Interviewer: The target is a DUF2059 domain-containing protein from an unclassified Massilia, possibly just one domain of it: MLREIAIAAVARATSYGITDASAQHLFAGLMMTVSPSFDDHAMVKAYLTNPNVPQAERLSQMIAQLPDQTWEQIVRTKRYDALFELEPGQVGGLS

The starting nanobody, numbered sequentially along its chain, is: QVQLQESGGGLVEAGGSLRLSCLGSGLTLIYYKMGWFRQAPGKEREFVASISRDGSSTNYADSVKGRFTISRDNAKNTVYLQMSSLKPEDTAVYYCAGALRSVYVVWGQGTQVTVSS

Backbone model:
């Protein structure tokens, strides 16, 4: 589980251009503490892709600036994501 | 998954002291405001103390002011709760928690503190 989250965090952070090791560790921390899909939120994506902020600082800036309401929304989305992870229909769904 | 690990709980006589520790495992605690909460049997979880990311600001519940001290050692990725002058009313499971701004997003499993008279 922790190894899988770390691998996913590195891959996903890298897809945003975030290659700093400390930033990737923080990305993994947010996946574990907030939501495995926290970066699906549009405001989060805006911070992660901001070309005017060095890639190593984007997550720290986001943590400092995202309002409580947005954090609450992201945590609520985590609950829905967990429910969908158990969704059936993988087998026989295509013809 | 346990990302916060509390330790230091146990049985202590009234008037005694305990120090609780909270270690971040796989988490870098410097990015989080840290807090301690407690829950006695049959009661709701209640706030005990919090400490800012850099340790410069602390806050305490009125019931523990002057008796409990929260601290952090970011180099050791650890938060502490020093408890003194313990009362039977302090008996509870104590939880370490981390917050982003005012939203607590990560919780430990808790450590039991029992204060006997």
């Amino acid at each position: 589980m922790l190894r899988e989250i770390a691998i996913a965090a590195v891959a996903r952070a890298t897809s945003y251009g975030i290659t700093d090791a400390s930033a990737q560790h923080l990305f993994a921390g947010l996946m574990m503490t907030v939501s495995p899909s926290f970066d699906d939120h549009a405001m989060v994506k805006a911070y992660l892709t901001n070309p005017n902020v060095p890639q190593a600082e984007r997550l720290s800036q986001m943590i400092a600036q995202l309002p409580d309401q947005t954090w609450e929304q992201i945590v609520r989305t985590k609950r829905y994501d967990a429910l969908f992870e158990l969704e059936p229909g993988q087998v026989g769904g295509l013809s | 998954q346990v990302q916060l690990q509390e330790s230091g709980g146990g049985l202590v006589e009234a008037g005694g002291s305990l120090r609780l520790s909270c270690l971040g495992s796989g988490l870098t605690l410097i990015y989080y405001k840290m807090g301690w909460f407690r829950q006695a049997p049959g009661k709701e979880r209640e706030f005990v103390a919090s400490i800012s990311r850099d340790g410069s600001s602390t806050n305490y519940a009125d019931s523990v002011k002057g008796r409990f001290t929260i601290s952090r050692d970011n180099a050791k990725n650890t938060v502490y709760l020093q408890m003194s002058s313990l009362k039977p009313e302090d008996t509870a499971v104590y939880y370490c928690a981390g917050a982003l701004r005012s939203v607590y997003v990560v919780w430990g499993q808790g450590t039991q503190v029992t204060v006997s008279s």

Designer: Every structure here, and every gain or loss, is a computational estimate rather than a measurement.

Interviewer: The binder's Val105, in CDR3, rests against the target's Thr33 and Val34. How would isoleucine in place of Val105 change engagement?

Designer: It is predicted to weaken engagement greatly, and the mutant has no reliable placement on the target. Isoleucine adds only one carbon, so the fit against this helix may leave little spare room.

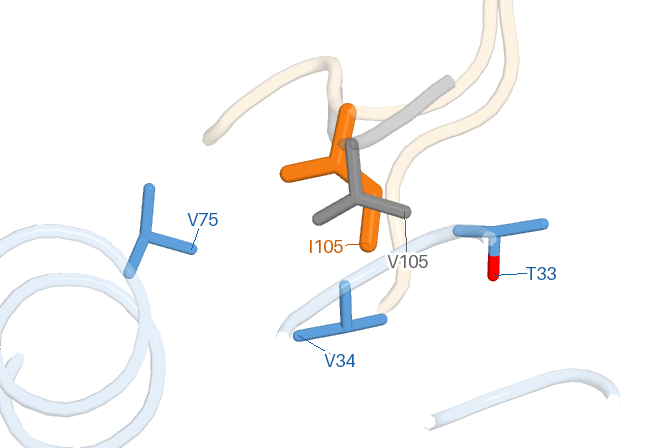
Isoleucine in place of Val105 near the target's Thr33, Val34 and Val75, with the old side chain gray, the new one orange and target residues blue. Here and below, any dashes link polar atoms that lie close in one sampled model; the description keeps to bonds found in a majority of the models.

Interviewer: The binder's Arg101, in CDR3, hydrogen-bonds to the target's backbone at Ala64 and Leu66 and lies against Pro67 and Asp68. Predict the consequence of phenylalanine in place of Arg101.

Designer: Probably much weaker engagement, with no settled binding mode. A rigid, greasy ring may sit poorly among backbone oxygens and an acidic side chain.

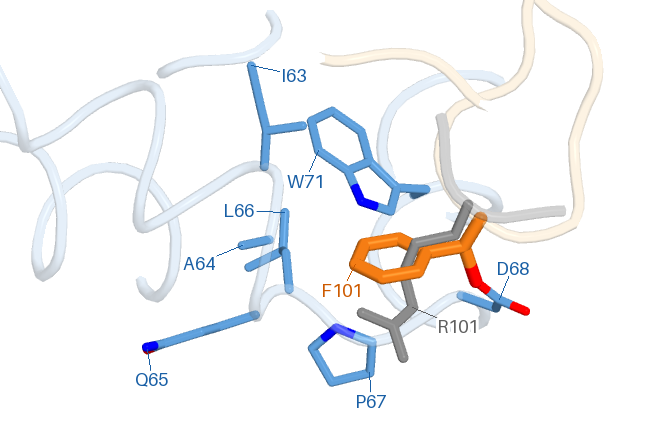
Phenylalanine in place of Arg101, with the target's Ala64, Leu66, Pro67 and Asp68.

Interviewer: The binder's Tyr31, in CDR1, contacts the target's Leu26, and its Val106, in CDR3, contacts Thr33. Say whether phenylalanine in place of Tyr31, with isoleucine in place of Val106, raises binding.

Designer: It doesn't; predicted binding drops sharply, and the complex is uncertain. Either the missing hydroxyl or the extra bulk could be responsible.

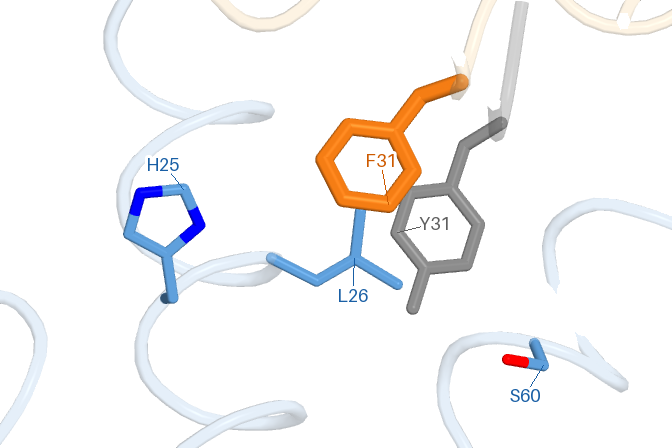
Phenylalanine in place of Tyr31, with the target's His25, Leu26 and Ser60.

Interviewer: Take histidine in place of Tyr31, beside the target's Leu26, and tyrosine in place of Arg53, a CDR2 residue grazing the target's Ile63. Can this mutant out-bind the incumbent, still the starting design?

Designer: No, it is predicted to fall short, without a dependable pose. Histidine's smaller, more polar ring may suit leucine less well, though the CDR2 substitution could matter too.

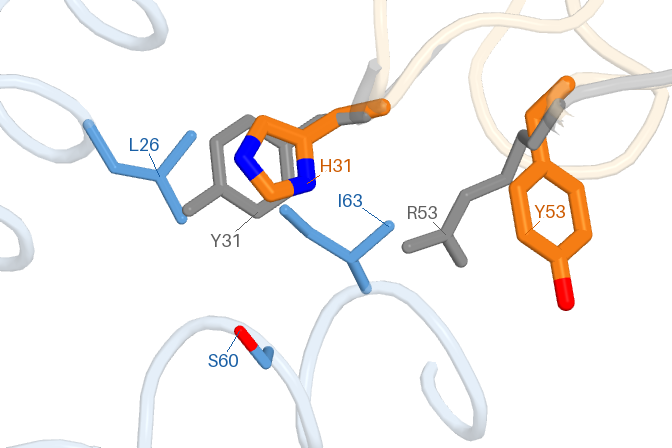
Histidine in place of Tyr31 and tyrosine in place of Arg53, with the target's Leu26, Ser60 and Ile63.

Interviewer: The binder's Thr28, in CDR1, hydrogen-bonds to the target's His25, while Arg101 reaches the stretch from Ala64 to Asp68. How would serine in place of Thr28, plus isoleucine in place of Arg101, change engagement?

Designer: They weaken predicted engagement considerably, leaving the placement unresolved. Isoleucine again brings hydrophobic bulk to a polar spot, but serine may share the blame.

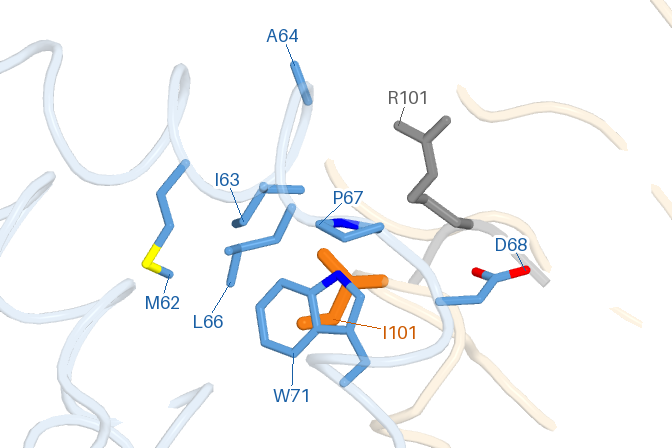
Isoleucine in place of Arg101, overlaid on the earlier design's pose, with the target's Ala64, Leu66, Pro67 and Asp68.

Interviewer: Predict the consequence of valine in place of Tyr31 alone, at the contact with the target's Leu26.

Designer: Probably far weaker engagement, and no trustworthy complex emerges. Valine is hydrophobic but short, which suggests this position needs reach or a broad face.

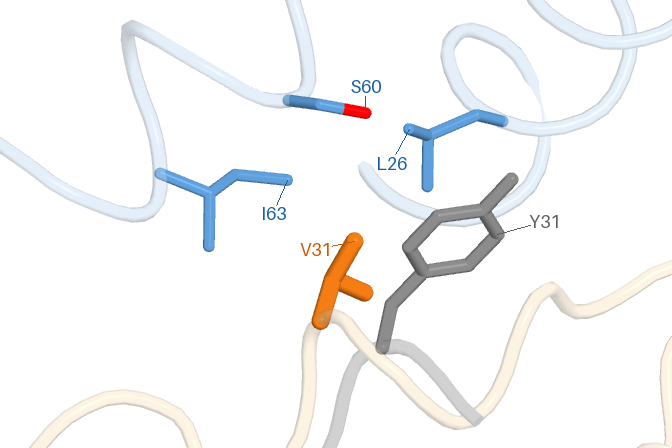
Valine in place of Tyr31, with the target's Leu26, Ser60 and Ile63.

Interviewer: The binder's Leu27, in CDR1, lies over the target's Gly29 and Thr33. Say whether alanine in place of Leu27 raises binding when paired with phenylalanine in place of Tyr31, next to the target's Leu26.

Designer: It doesn't; computed binding is much lower, and the pose is doubtful. Alanine may leave the helix surface uncovered, although both mutants carrying Phe31 fare badly, so the cause is ambiguous.

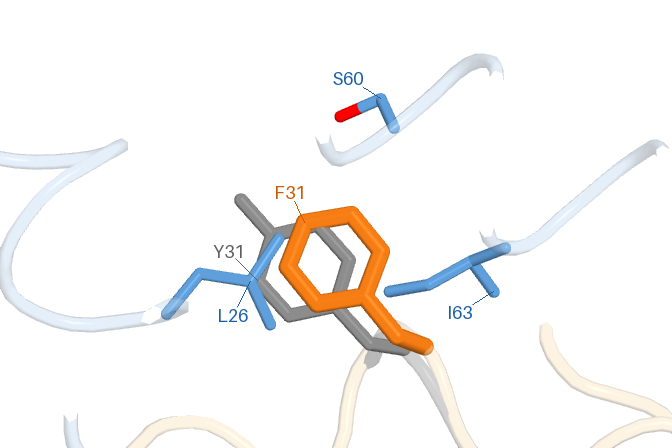
Phenylalanine in place of Tyr31, overlaid on the earlier design's pose, with the target's Leu26, Ser60 and Ile63.

Interviewer: The binder's Ser102, in CDR3, hydrogen-bonds to the target's Asp68 through both backbone and side chain. With leucine in place of Ser102, can the mutant out-bind the incumbent?

Designer: No, it is predicted to fall far short, with no clear docking position. Leucine's side chain cannot donate a hydrogen bond, and it probably shields the carboxylate from water without compensation.

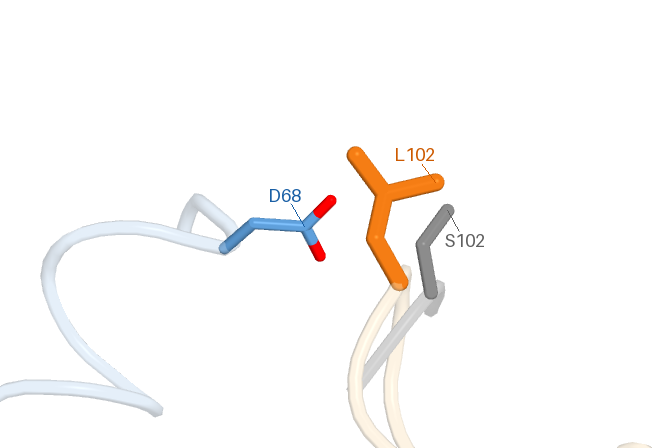
Leucine in place of Ser102, overlaid on the earlier design's pose, with the target's Asp68.

Interviewer: How would the smaller valine in place of Ser102 change engagement at that same aspartate?

Designer: It greatly weakens modelled engagement, again without a credible pose. With both hydrophobic sizes faring badly, the missing polar group is the likelier problem.

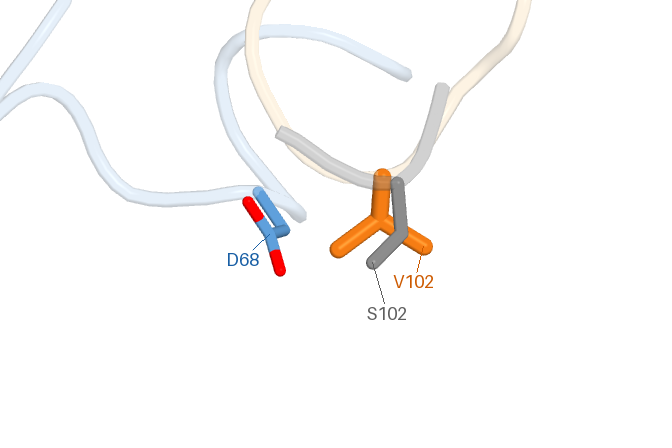
Valine in place of Ser102, with the target's Asp68.

Interviewer: The binder's Tyr32, in CDR1, hydrogen-bonds to the target's Thr33, and its Val103, in CDR3, nestles among Asp68, Trp71 and Glu72. Predict the consequence of histidine in place of Tyr32 and methionine in place of Val103.

Designer: Probably much weaker engagement, with the arrangement left uncertain. Histidine may be too short to reach the threonine, or methionine too long for valine's niche.

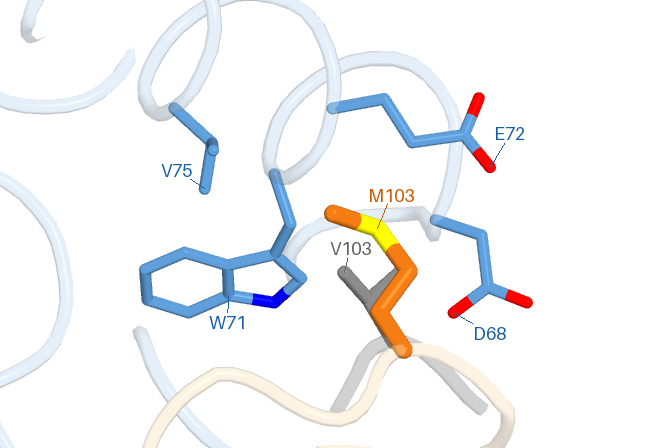
Methionine in place of Val103, overlaid on the earlier design's pose, with the target's Asp68, Trp71, Glu72 and Val75.

Interviewer: The binder's Gly26, in CDR1, just brushes the target's His25 and Met32. Say whether tyrosine in place of Gly26 raises binding alongside leucine in place of Tyr31, at the target's Leu26.

Designer: It doesn't; predicted binding falls steeply, and no pose is convincing. Losing the ring at binder position 31 could account for that, so this says little about position 26.

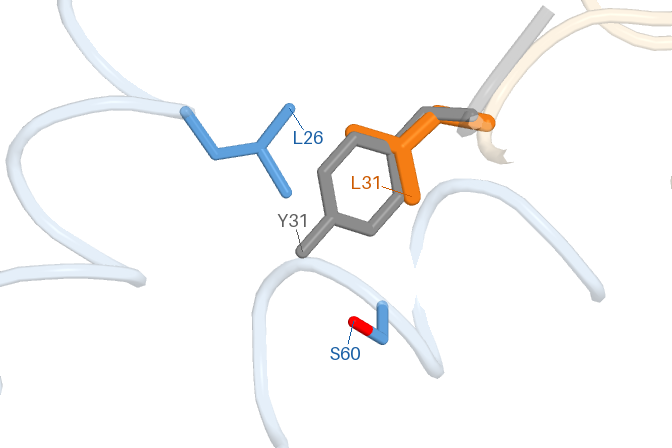
Leucine in place of Tyr31, with the target's Leu26 and Ser60.

Interviewer: Consider histidine in place of Tyr31 and tryptophan in place of Tyr32, the neighbors that meet the target's Leu26 and Thr33. Can that mutant out-bind the incumbent?

Designer: No, it trails far behind in the predictions and cannot be placed reliably. Plausibly, histidine covers the leucine poorly, or tryptophan cannot reproduce the hydroxyl's bond to the threonine.

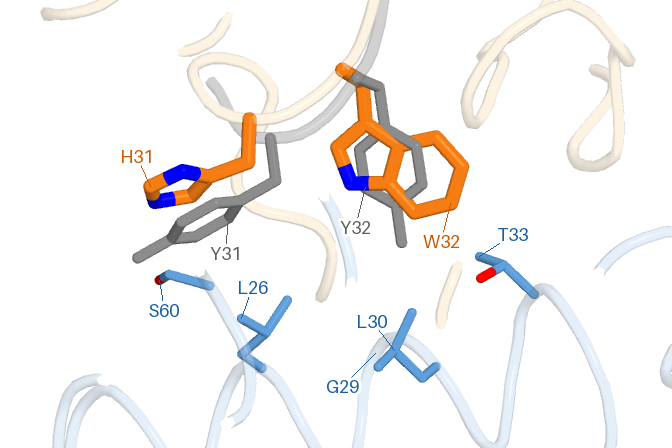
Histidine in place of Tyr31 and tryptophan in place of Tyr32, overlaid on the earlier design's pose, with the target's Leu26, Gly29 and Thr33.

Interviewer: How would tryptophan in place of Tyr31, at the target's Leu26, and asparagine in place of Ser102, at its Asp68, change engagement?

Designer: They are predicted to strengthen it, and both carry forward in a new incumbent. Trp31 keeps the Leu26 contact, and Asn102 keeps the backbone and side-chain bonds to Asp68. The binder's Tyr32 now also presses against Thr33, while its Arg101 gains a salt bridge with Asp68 and loses its bond to Leu66. A broader ring and a retained donor both seem suitable, but neither can be credited separately.

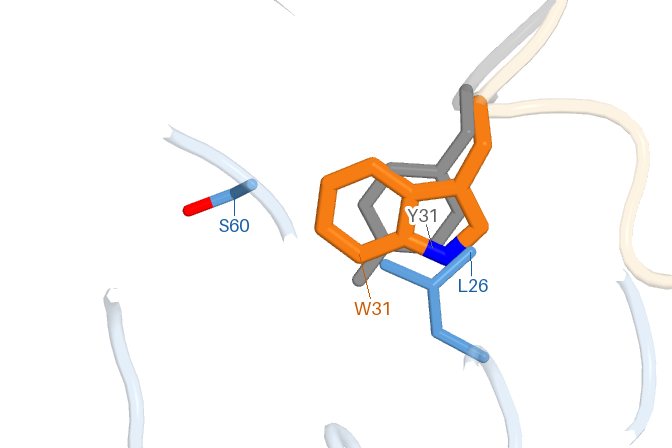
Tryptophan in place of Tyr31, with the target's Leu26 and Ser60.

Interviewer: In this incumbent, Gly26 only skims the target's Met32. Predict the consequence of phenylalanine in place of Gly26.

Designer: Probably much stronger engagement, so Phe26 joins the incumbent. It contacts the target's Leu2, His25, Ala28 and Met32, and its backbone hydrogen-bonds to His25. The binder's Thr28 loses its own bond to His25, while Trp31 gains contact with the target's Ile63. The ring likely buries a largely hydrophobic patch that glycine leaves open.

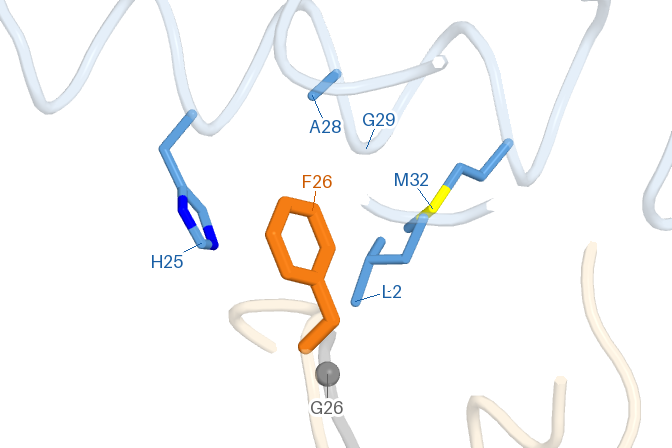
Phenylalanine in place of Gly26, with the target's Leu2, His25, Ala28 and Met32.

Interviewer: The binder's Thr28 now scarcely meets the target's His25, and Val103 still sits among Asp68, Trp71 and Glu72. Say whether serine in place of Thr28, with methionine in place of Val103, raises binding.

Designer: It doesn't; it lowers predicted binding substantially. Ser28 remains marginal, while Met103 keeps Trp71 and Glu72 but trades Asp68 for Val75. The binder also loses Trp31's contact with Ile63, Arg101's with Pro67 and Asn102's backbone bond to Asp68. The longer methionine may displace CDR3, though its effect isn't isolated.

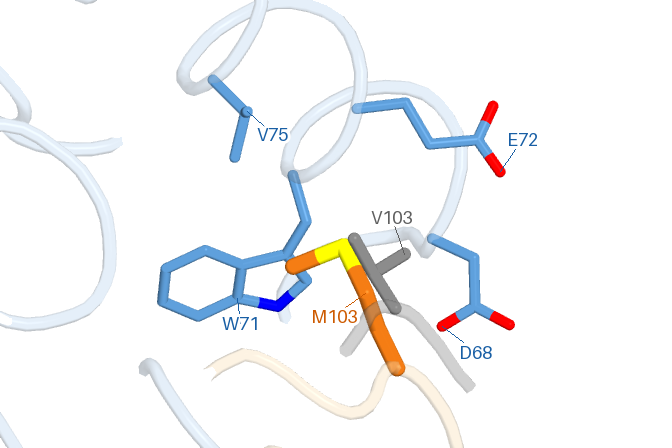
Methionine in place of Val103, with the target's Asp68, Trp71, Glu72 and Val75.

Interviewer: At those same sites, try tyrosine in place of Thr28 and threonine in place of Val103. Can this mutant out-bind the incumbent?

Designer: No, it is expected to fall far short, and its pose is unreliable. Threonine matches valine's shape but brings a hydroxyl near the target's Trp71, which may be unfavorable. Tyrosine could also crowd CDR1.

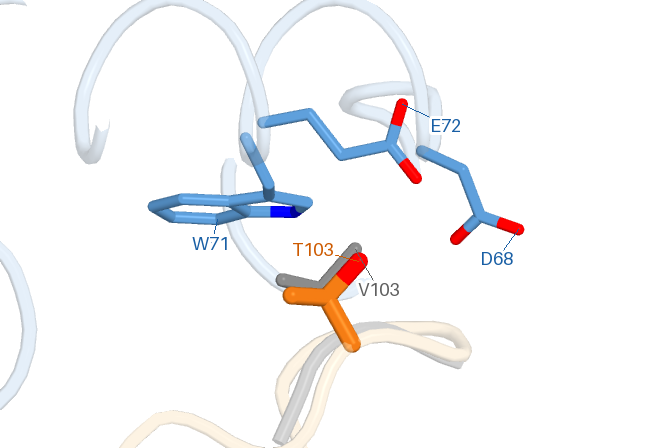
Threonine in place of Val103, overlaid on the earlier design's pose, with the target's Asp68, Trp71 and Glu72.

Interviewer: The binder's Leu27 covers the target's Gly29 and Thr33, and Arg101 touches Pro67 and forms a salt bridge with Asp68. How would phenylalanine in place of Leu27, plus glycine in place of Arg101, change engagement?

Designer: They strengthen predicted engagement, and both are kept. Phe27 rests against Thr33, while Gly101 only grazes Asp68 and Trp71. The binder's Gln3 gains a hydrogen bond to the target's Met32 backbone, but Phe26 loses its hold on His25 and Ala28. These contacts don't readily explain the gain. Arginine appears dispensable here, perhaps because glycine avoids the hydrophobic bulk of the earlier replacements.

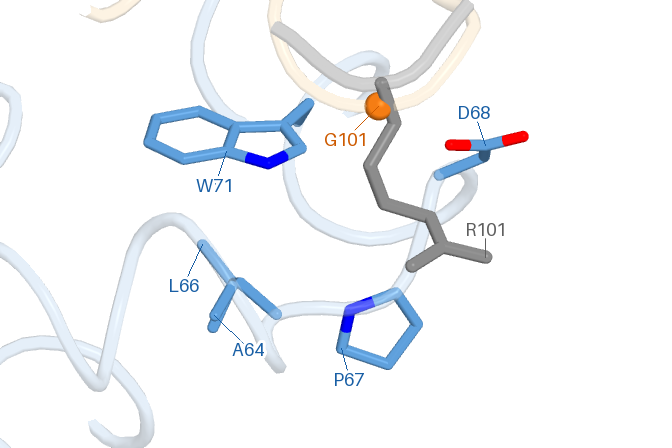
Glycine in place of Arg101, with the target's Pro67, Asp68 and Trp71.

Interviewer: Which design comes out best overall?

Designer: That mutant, carrying Phe26, Phe27, Trp31, Gly101 and Asn102. It is predicted to bind far better than the starting design, with a confidently modelled interface.

Its sequence is: QVQLQESGGGLVEAGGSLRLSCLGSFFTLIWYKMGWFRQAPGKEREFVASISRDGSSTNYADSVKGRFTISRDNAKNTVYLQMSSLKPEDTAVYYCAGALGNVYVVWGQGTQVTVSS

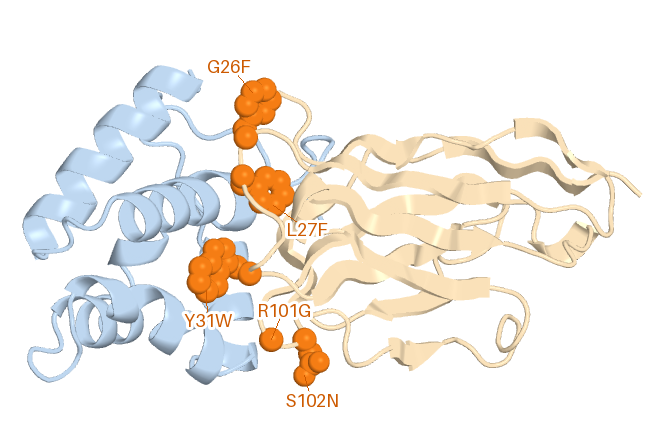
The final complex, with the target pale blue, the binder pale orange and side chains that differ from the start as orange spheres.

Interviewer: What does this target want from a binder?

Designer: The predictions favor aromatic CDR1 side chains against its helices. The clearest case is Phe26, covering the target's Leu2 and Met32. Trp31 spans Leu26, Ser60 and Ile63, while Phe27 and Tyr32 meet Thr33, the tyrosine with a hydrogen bond.

In CDR3, they favor a hydrogen-bond donor at position 102, facing the target's Asp68, and snug aliphatic residues around it. Leu100 lies against the target's Ile63 and Trp71, Val103 against Asp68, Trp71 and Glu72, Val105 against Thr33 and Val34, and Val106 against Thr33.

They disfavor hydrophobic bulk at binder position 101, nonpolar side chains at 102, a small residue at 31 and even slight enlargement at 105. Longer or more polar residues at 103 also look risky, though that evidence comes only from paired substitutions.